# An antibody on a helix-and-loop face of an NTF2-like protein

The surface covered by this binder is built mostly from helices and the loops beside them, with a small contribution from a strand. It belongs to a nuclear transport factor 2 family protein from Pseudomonas, and the binder is an antibody Fv made of a VH and a VL domain. Structures and binding outcomes alike were computed here; nothing was measured.

Target sequence: ESSKHLVSDFLKAFSSGNLEAISAFFHEDFSWWVAGSLEGLSGTYDRRQMCELLSGITAVYKQGALPVTPISMIAESDRVAVEVQCYAELVNGRIYKNQLHMAIELSDGKIKRIREYMDTVHAYDTFLAP

Starting design, VH then VL: VH: EVQLVESGGGLVQPKGSLKLSCAASGFTFSDYQMNWVRQAPGKGLEWVARIRNKNNNYVTYYADSVKDRFTISRDDSQSMLYLQMNNLKTEDTAMYYCVRAIFDYWGQGTSVTVSS VL: DIQMTQSPASLSASVGETVTITCRASGNIGINLAWFQQKQGKSPQLLVYNLRRRADGVPSRFSGSGSGTQYSLKINSLQPEDFGSYYCQHFGISSVTFGGGTKLEIK

Modelled complex:
Amino acid sequence: ESSKHLVSDFLKAFSSGNLEAISAFFHEDFSWWVAGSLEGLSGTYDRRQMCELLSGITAVYKQGALPVTPISMIAESDRVAVEVQCYAELVNGRIYKNQLHMAIELSDGKIKRIREYMDTVHAYDTFLAP
Amino acid sequence: EVQLVESGGGLVQPKGSLKLSCAASGFTFSDYQMNWVRQAPGKGLEWVARIRNKNNNYVTYYADSVKDRFTISRDDSQSMLYLQMNNLKTEDTAMYYCVRAIFDYWGQGTSVTVSS
Amino acid sequence: DIQMTQSPASLSASVGETVTITCRASGNIGINLAWFQQKQGKSPQLLVYNLRRRADGVPSRFSGSGSGTQYSLKINSLQPEDFGSYYCQHFGISSVTFGGGTKLEIK
């Protein structure tokens, strides 16, 4: 089973908005880093912290989820680099539509590390701008 | 126009039961997760329960103070939210609010008094 | 579960003054913080969500800020309609927690 298949299954779980299903992919030593200088969003989250963040963030999407679509995926051993696009309508009518890059490390059939990059100007405008 | 209208409150004795209803209109109800929040007389706000939308398999969550006694449910075809309250205690006396999603819309509340 | 400690419990101020209400979370909550206003006899209304984003129709004199465990709601140039109770809120994975509230009264 290739590393690409595991990451694809994770992205499907992520797109469902089912936090229990999403967190089932996380390694015990999981971490997720969000790029940029976005107050309250950028930084490194462990397993529990990311579940807390996702719980709040998914609630602002009308469908309770942020669907992501993989565009391109490169894998080497237990390292996967994936480009995704996302699109969701928020409860306030705004549209979050972004391009993401996720550098993913796998261990023991789980996701151990994610480093996430995105258009930070759009993320700021969507979630943080007053 | 988003509207949430609660009903079903009243006076009930301890260990009794009561079922609250919330009629929703002005939005696609099945797209939104829903909450109940309560406020005892002269006190602050306390979250009671949450039910996620259909896309998220209607997963439910409860405050520890009401777990195993209260059941949140919804009927998307009727745009209704419910709170079944069993084994009521005097500390459950409060105004109960129906609340949408990120708490952006609140109903007017329905009053529940638990007294012997 | 995250605990929210809100202060002060009560605050007196005059129209035109600037006030700040604070909440401390028992752990890092990121942007999962909201603020609500409740006027006497009325349902609460959302003021700010996602830490600092104002809800539609909320005047710019209301601003949220904070990071980590320390959060604030600032109200510049108080207006007569701003008096009432204010609550902070954390929206968590399995539970939602409100602060104890702040009653803002006319001095």
């Amino acid at each position: 089973e290739s590393s690409k298949h595991l990451v694809s299954d994770f992205l499907k779980a992520f797109s469902s908005g089912n936090l229990e299903a999403i967190s089932a992919f996380f390694h015990e030593d999981f971490s997720w880093w969000v790029a940029g200088s976005l107050e309250g969003l950028s930084g490194t989250y462990d397993r529990r912290q990311m579940c807390e963040l996702l719980s709040g963030i998914t609630a602002v999407y009308k469908q309770g989820a942020l669907p992501v679509t993989p565009i391109s995926m490169i894998a080497e051993s237990d390292r996967v680099a994936v480009e995704v696009q996302c699109y969701a309508e928020l409860v306030n009518g705004r549209i979050y539509k972004n391009q993401l890059h996720m550098a993913i490390e796998l261990s023991d059939g789980k996701i151990k590390r994610i480093r996430e990059y995105m258009d930070t100007v759009h993320a700021y405008d969507t979630f943080l701008a007053p | 126009e988003v509207q949430l209208v609660e009903s079903g409150g009243g006076l009930v004795q301890p260990k009794g039961s009561l079922k609250l209803s919330c009629a929703a209109s002005g939005f696609t109800f099945s797209d939104y997760q829903m909450n109940w929040v309560r406020q005892a007389p002269g006190k602050g706000l306390e979250w009671v329960a949450r039910i996620r939308n259909k896309n998220n398999n209607y997963v439910t969550y409860y405050a520890d103070s009401v777990k195993d006694r209260f059941t949140i449910s919804r009927d998307d075809s009727q745009s209704m939210l419910y709170l079944q309250m069993n084994n009521l205690k005097t500390e459950d006396t409060a105004m109960y609010y129906c609340v949408r999603a990120i708490f952006d819309y609140w109903g007017q509340g329905t009053s529940v008094t638990v007294s012997s | 579960d995250i605990q929210m400690t809100q202060s002060p419990a009560s605050l007196s101020a005059s129209v035109g003054e600037t006030v700040t209400i604070t909440c401390r979370a028992s752990g890092n909550i990121g942007i999962n913080l909201a603020w609500f206003q409740q006027k006497q006899g009325k349902s609460p209304q959302l003021l700010v969500y996602n830490l600092r984003r104002r809800a539609d129709g909320v005047p710019s004199r209301f601003s949220g800020s904070g990071s980590g465990t320390q959060y604030s709601l600032k109200i510049n140039s108080l207006q007569p309609e701003d008096f009432g109770s204010y609550y902070c809120q954390h929206f968590g994975i399995s539970s939602v927690t409100f602060g104890g509230g702040t009653k803002l009264e006319i001095k």

Residues are numbered sequentially along each chain, so antibody numbers may differ from the usual schemes. On the target, a greasy patch around Ala59, Val60 and Val91 faced VH, and Lys62 and Gln63 lay beside it. VL covered the stretch from Glu52 to Ile57, acidic Glu39, basic Arg94 and the chain's end from Tyr124 to Pro130. Each step below tested one replacement against the reference, meaning the best design so far.

## The CDR-H2 edge

The first step replaced an arginine in CDR-H2 of VH, R52Y. Binding with R52Y was predicted to hold at about the same level, and the reference stayed as it was. Arg52 had used its side chain to hydrogen-bond to the target backbone at Gly17 and Gly64, whereas Tyr52 made no lasting contact. Those hydrogen bonds perhaps added little overall, since losing them cost almost nothing in the prediction.

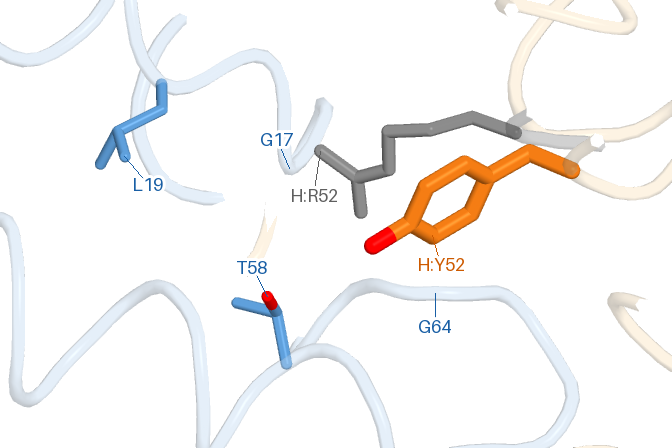
VH R52Y near target residues Gly17, Leu19, Thr58 and Gly64, with the old side chain in gray, the new one in orange and the target's residues in blue. Each close-up shows one of several predicted models, with close polar atoms joined by dashes; the description keeps to bonds found in a majority of the models.

## The light-chain loops

The next step moved to CDR-L1 of VL, with N32L. So, the N32L variant versus the reference: the variant was predicted to bind weaker, and it was not adopted. Asn32 had hydrogen-bonded through its side chain to the backbone of the target's Glu52 and rested against Gly56. The model could not place Leu32 reliably, but a leucine side chain cannot form hydrogen bonds, which probably contributed to the decline.

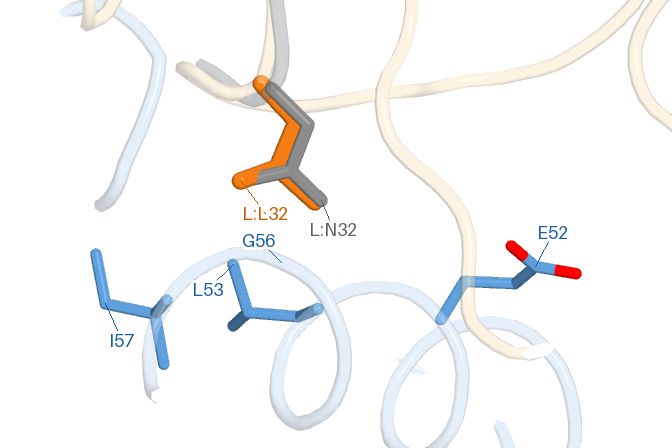
VL N32L near target residues Glu52, Leu53, Gly56 and Ile57.

A change was then made in CDR-L3 of VL: G92F. The predicted outcome for binding was a steep decline, so the reference was kept. Gly92 had offered a hydrogen bond from its own backbone to the target's Ser55. No trustworthy position emerged for Phe92. The likeliest reason is bulk, because glycine has no side chain and phenylalanine brings a large one.

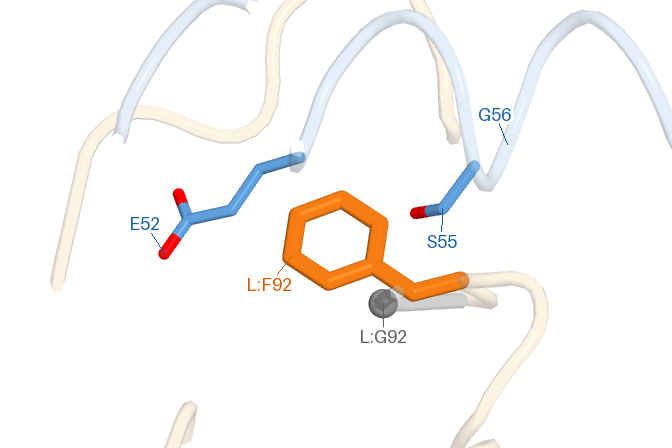
VL G92F near target residues Glu52, Ser55 and Gly56.

In CDR-L2 of VL, the replacement was R52F. With R52F in the binder, the complex was expected to form far less readily, and the reference did not change. Arg52 had made a salt bridge with the target's Glu39, hydrogen bonds to Tyr124 and the backbone of Leu128, and packing contacts with both of those residues. The placement of Phe52 was too uncertain to read, but an uncharged ring cannot replace the salt bridge, a plausible source of the loss.

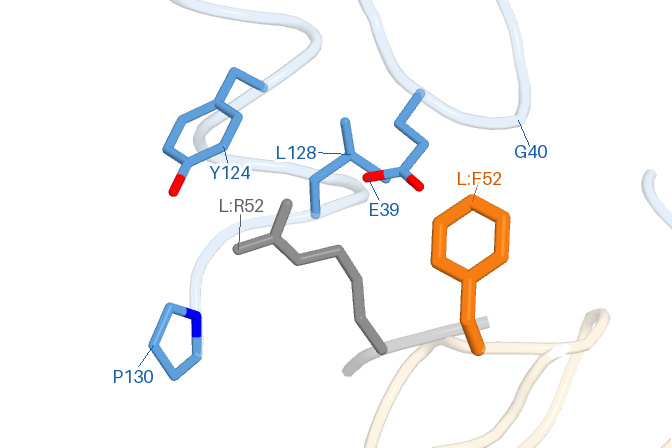
VL R52F near target residues Glu39, Gly40, Tyr124, Leu128 and Pro130.

Back in CDR-L1 of VL, the step was G30E. The G30E variant's predicted affinity for the target decreased sharply, and the replacement was dropped. Gly30 had sat at the margin, only just reaching the target's Gly40. Where Glu30 would settle was left unclear. It did bring a negative charge to the side of the interface where the target already presents Glu39 and Glu52, which may have been unfavorable.

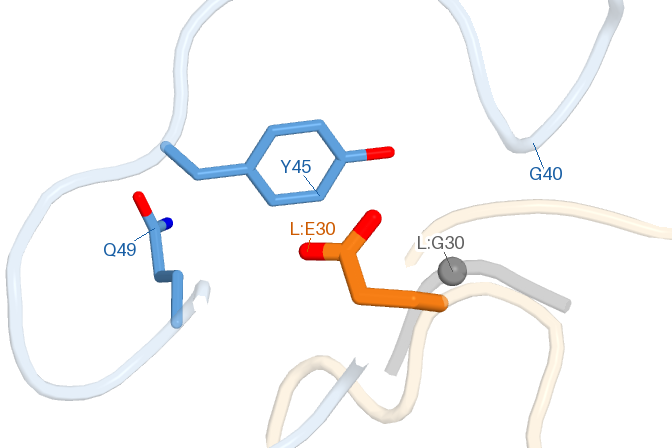
VL G30E near target residues Gly40, Tyr45 and Gln49.

The next replacement, R53G, was also in CDR-L2 of VL. The short version for R53G: likely much worse binding, with the reference retained. Arg53 had lain against the target's Arg94 despite their like charges, and its side chain had hydrogen-bonded to the backbone of Asp125 and Ala129. The model of the Gly53 loop was not dependable, yet glycine has no side chain with which to make any of these contacts, and that probably explains much of the loss.

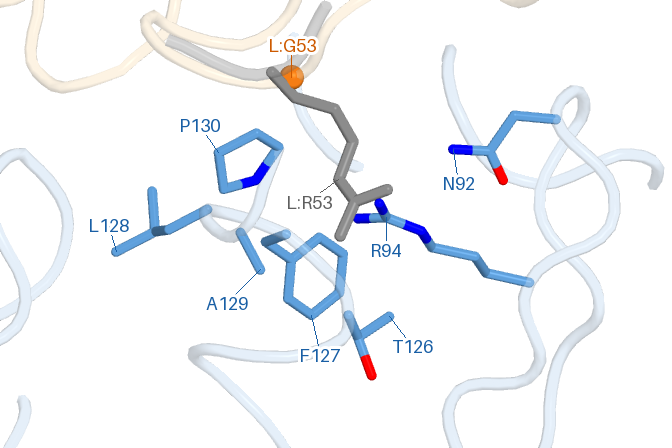
VL R53G near target residues Asn92, Arg94, Thr126, Phe127, Leu128, Ala129 and Pro130.

## Where the two chains meet the target's center

In CDR-H3 of VH, the step was I102N. Binding with I102N was predicted to worsen greatly, and the reference stood. Ile102 had packed against Ala59, Val60 and Val91 of the target. Asn102 had no clear resting place in the model. A polar side chain is a poor match for so greasy a patch, which is the probable reason.

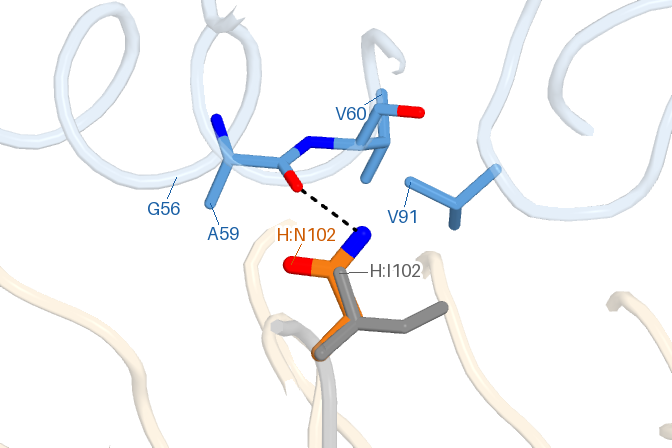
VH I102N near target residues Gly56, Ala59, Val60 and Val91.

CDR-L3 of VL came up again with G92Q. So, the G92Q variant versus the reference: the variant was predicted to bind much weaker, and it was set aside. The starting contact was again the hydrogen bond from the backbone of Gly92 to the target's Ser55. Gln92 could not be positioned with confidence. Glutamine is polar where phenylalanine is greasy, so the shared problem seems to be having a sizeable side chain here at all.

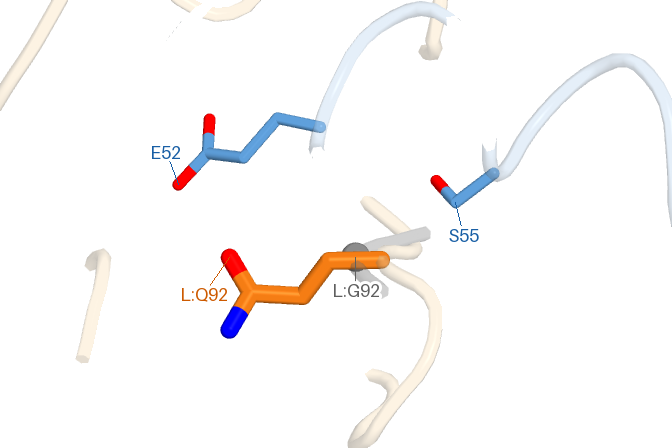
VL G92Q near target residues Glu52 and Ser55.

A change was made in CDR-H1 of VH: D31N. The predicted outcome for binding was a decline, and the reference was unchanged. Both Asp31 and Asn31 packed against the target's Lys62, so the local contact survived. What asparagine lacks is the negative charge that suits a lysine, a likely reason for the loss. Elsewhere, VL Asn50 lost its hydrogen bond to the backbone of the target's Phe127.

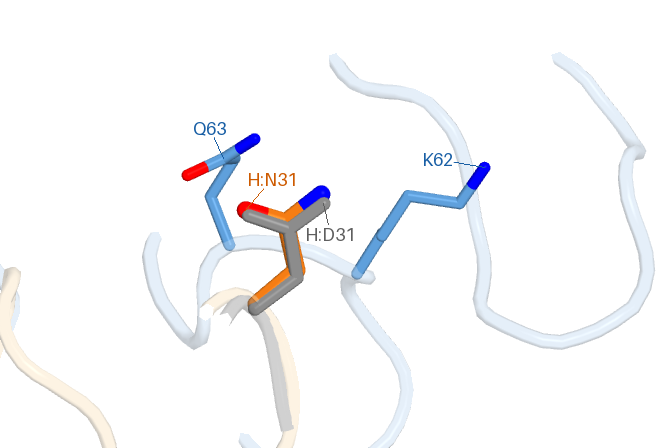
VH D31N near target residues Lys62 and Gln63.

## CDR-L3 and its neighbors in VL

The following step, in CDR-L3 of VL, was I93L. With I93L in the binder, the complex was expected to form more readily, and this variant became the new reference. Ile93 had packed on the target's Leu19, Cys51, Glu52 and Ser55, with a backbone hydrogen bond to Ser55. Leu93 kept all of that and added a backbone hydrogen bond to Glu52, while VL Asn32 now also touched Leu53. Leucine is as greasy as isoleucine but differently shaped, and the added contacts may reflect a better fit.

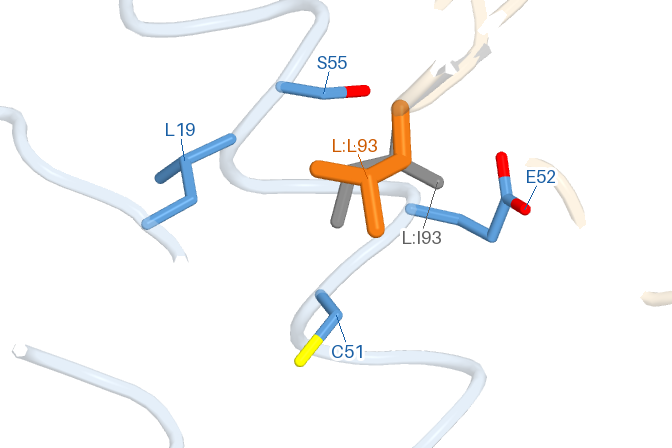
VL I93L near target residues Leu19, Cys51, Glu52 and Ser55.

On this reference, VL position 52 in CDR-L2 was tested with R52K. The R52K variant's predicted affinity for the target was roughly maintained, and the reference carried on without it. Lys52 kept the salt bridge with the target's Glu39 but gave up the arginine's contacts with Tyr124 and Leu128. Leu93 also lost its new hydrogen bond to Glu52. The retained positive charge probably mattered most.

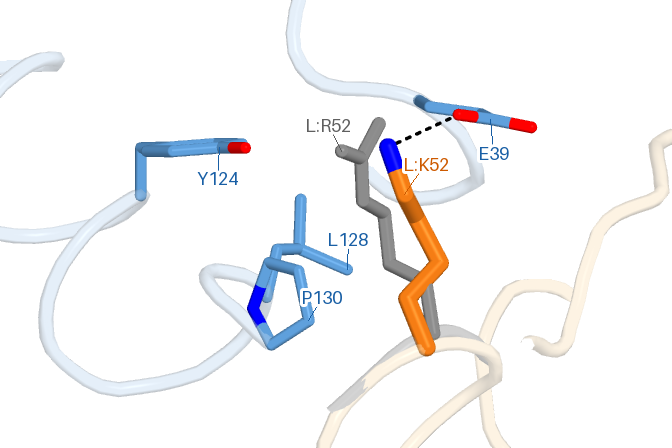
VL R52K, on the reference carrying I93L, near target residues Glu39, Tyr124, Leu128 and Pro130.

In CDR-L1 of VL, the replacement was G30R. The short version for G30R: likely better binding, and it was carried forward. Gly30 had only grazed the target, near Gly40, Tyr45 and Leu53. Arg30 packed on Gly40 and Tyr45 and hydrogen-bonded to Gln49 and to the backbone of Thr44. A long, polar, positively charged side chain seems to suit this spot. The gain came even though VH Arg52 and Asn56 lost their hydrogen bonds to the target's backbone.

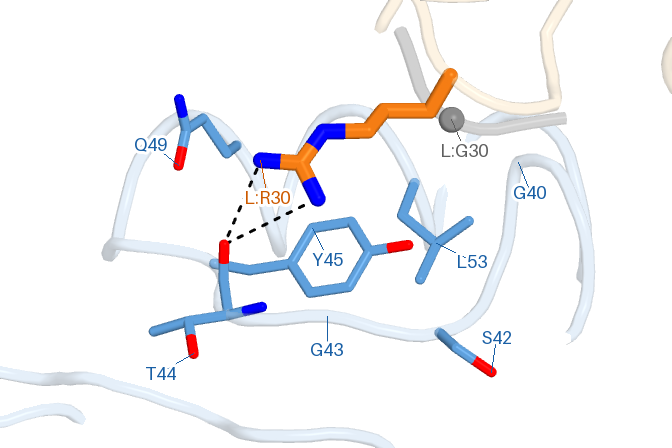
VL G30R near target residues Gly40, Ser42, Gly43, Thr44, Tyr45, Gln49 and Leu53.

## From CDR-H2 to CDR-H3

In CDR-H2 of VH, the step was N53L. Binding with N53L was predicted to improve, and the variant became the reference. Asn53 had hydrogen-bonded to the backbone of the target's Gln63, and Leu53 packed on that same residue instead. Around it, VH Asp31 gained hydrogen bonds to Gln63 and VH Gln33 came to rest on Ala59, while VL His90 lost a hydrogen bond to Glu52. The new neighboring contacts may explain the gain better than the leucine's own.

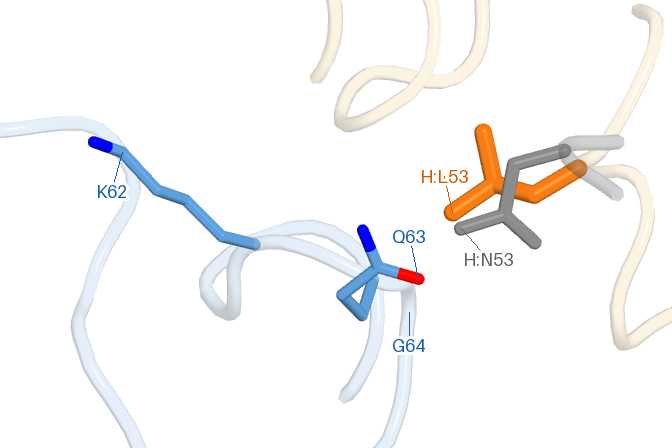
VH N53L near target residues Lys62, Gln63 and Gly64.

VL position 32 in CDR-L1 was then revisited with N32H. So, the N32H variant versus the reference: the variant was predicted to bind far weaker, and it was rejected. His32 packed on the target's Glu52 and Leu53 but no longer made the hydrogen bond that Asn32 had made to the backbone of Glu52. As with leucine at this position, losing that bond is the likely cost, and packing did not make up for it.

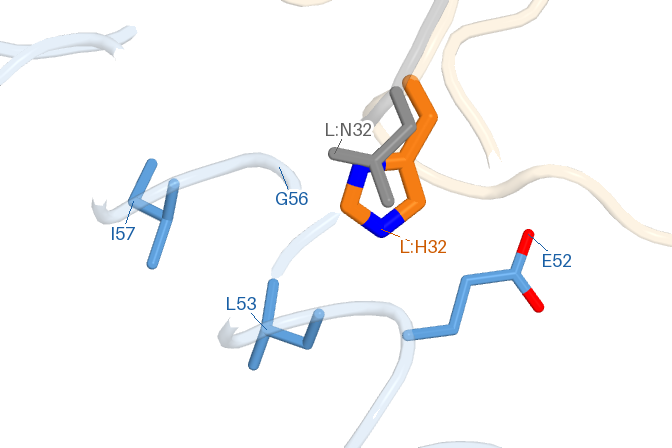
VL N32H near target residues Glu52, Leu53, Gly56 and Ile57.

A change was made in CDR-H3 of VH: I102L. The predicted outcome for binding was a severe decline, and the reference remained. Leu102 still packed on the target's Ala59 and Val60 but lost Val91. VH Asp31 also lost its hydrogen bonds to Gln63, and VH Tyr32 its contact with Lys62. Because leucine is just as greasy, the side chain's shape probably mattered here as well as its polarity.

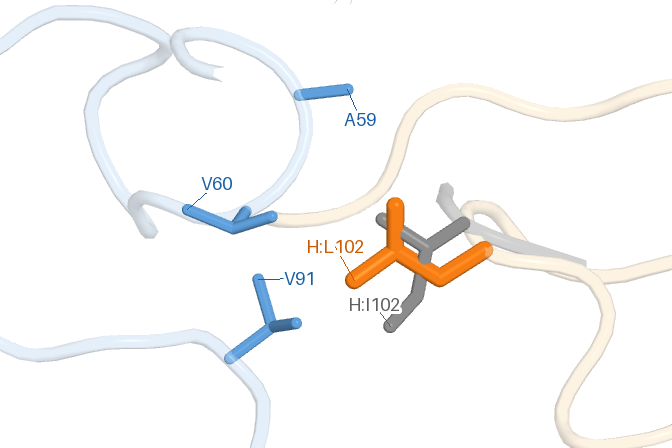
VH I102L near target residues Ala59, Val60 and Val91.

R52K in CDR-L2 of VL was tried again, now on the improved reference. With R52K in the binder, the complex was expected to form about as readily, and the arginine was kept. Lys52 preserved the salt bridge with the target's Glu39, the hydrogen bond to Tyr124 and the packing on Leu128, and it also touched Glu39 and Pro130. VL His90 regained its hydrogen bond to Glu52. This again fits the idea that a positive charge is the main need.

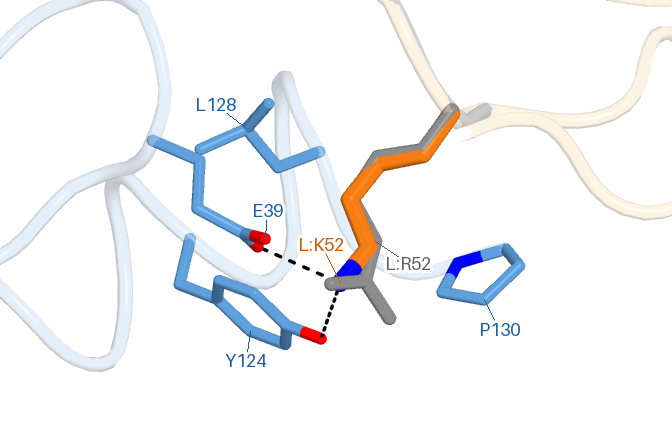
VL R52K, on the reference carrying I93L, G30R and N53L, near target residues Glu39, Tyr124, Leu128 and Pro130.

In CDR-H3 of VH, the replacement was D104G. The D104G variant's predicted affinity for the target decreased, and the reference was left in place. Asp104 had come only marginally close to the target's Val91, and Gly104 made no stable contact. So slight a loss at the interface does not explain the decline.

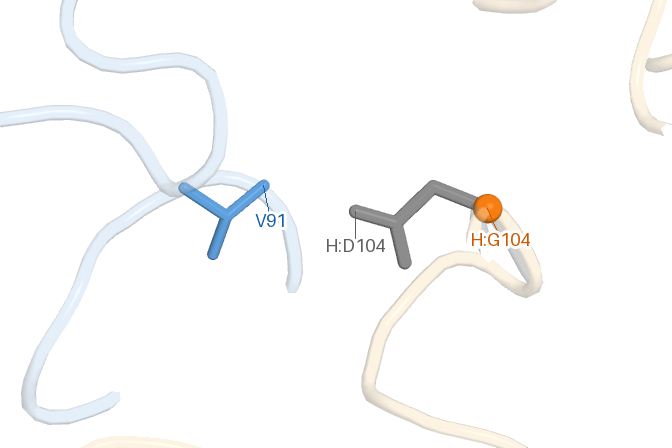
VH D104G near target residue Val91.

The best design overall was therefore the starting antibody with I93L and G30R in VL and N53L in VH. It was predicted to bind far better than the start, and its modelled interface was a confident one.

Final design, VH then VL: VH: EVQLVESGGGLVQPKGSLKLSCAASGFTFSDYQMNWVRQAPGKGLEWVARIRLKNNNYVTYYADSVKDRFTISRDDSQSMLYLQMNNLKTEDTAMYYCVRAIFDYWGQGTSVTVSS VL: DIQMTQSPASLSASVGETVTITCRASGNIRINLAWFQQKQGKSPQLLVYNLRRRADGVPSRFSGSGSGTQYSLKINSLQPEDFGSYYCQHFGLSSVTFGGGTKLEIK

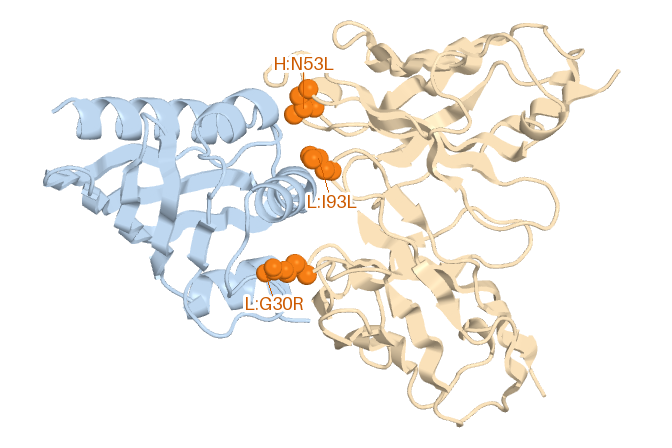
The whole final complex, with the target in pale blue, the binder in pale orange and the side chains that differ from the start shown as orange spheres.

## What this target wants from a binder

The predictions favor a greasy, well-shaped anchor from VH against Ala59, Val60 and Val91. Isoleucine at VH position 102 filled that role, and neither asparagine nor leucine replaced it. Beside it, they favor an acidic residue at VH 31 facing Lys62, and leucine over asparagine at VH 53 next to Gln63. VH 52 looked tolerant, though only tyrosine was tried, and only in the starting design. Aspartate at VH 104 is worth keeping, for reasons the contacts do not reveal.

On the VL side, the predictions favor positive charge at position 52 to meet Glu39, with arginine and lysine nearly equivalent and phenylalanine a poor substitute. Arginine at 53 is also favored for reaching the backbone near the chain's end, although only glycine was tested against it. At position 30, arginine was favored over glycine, and glutamate was strongly disfavored.

Asparagine at VL 32 is best kept for its hydrogen bond to the backbone of Glu52, which neither leucine nor histidine preserved in a dependable model. Glycine at 92 should stay free of a side chain, and leucine at 93 was preferred to isoleucine. In short, the predictions advise against bulk at VL 92, negative charge at VL 30, loss of positive charge at VL 52, and any casual change to the isoleucine at VH 102.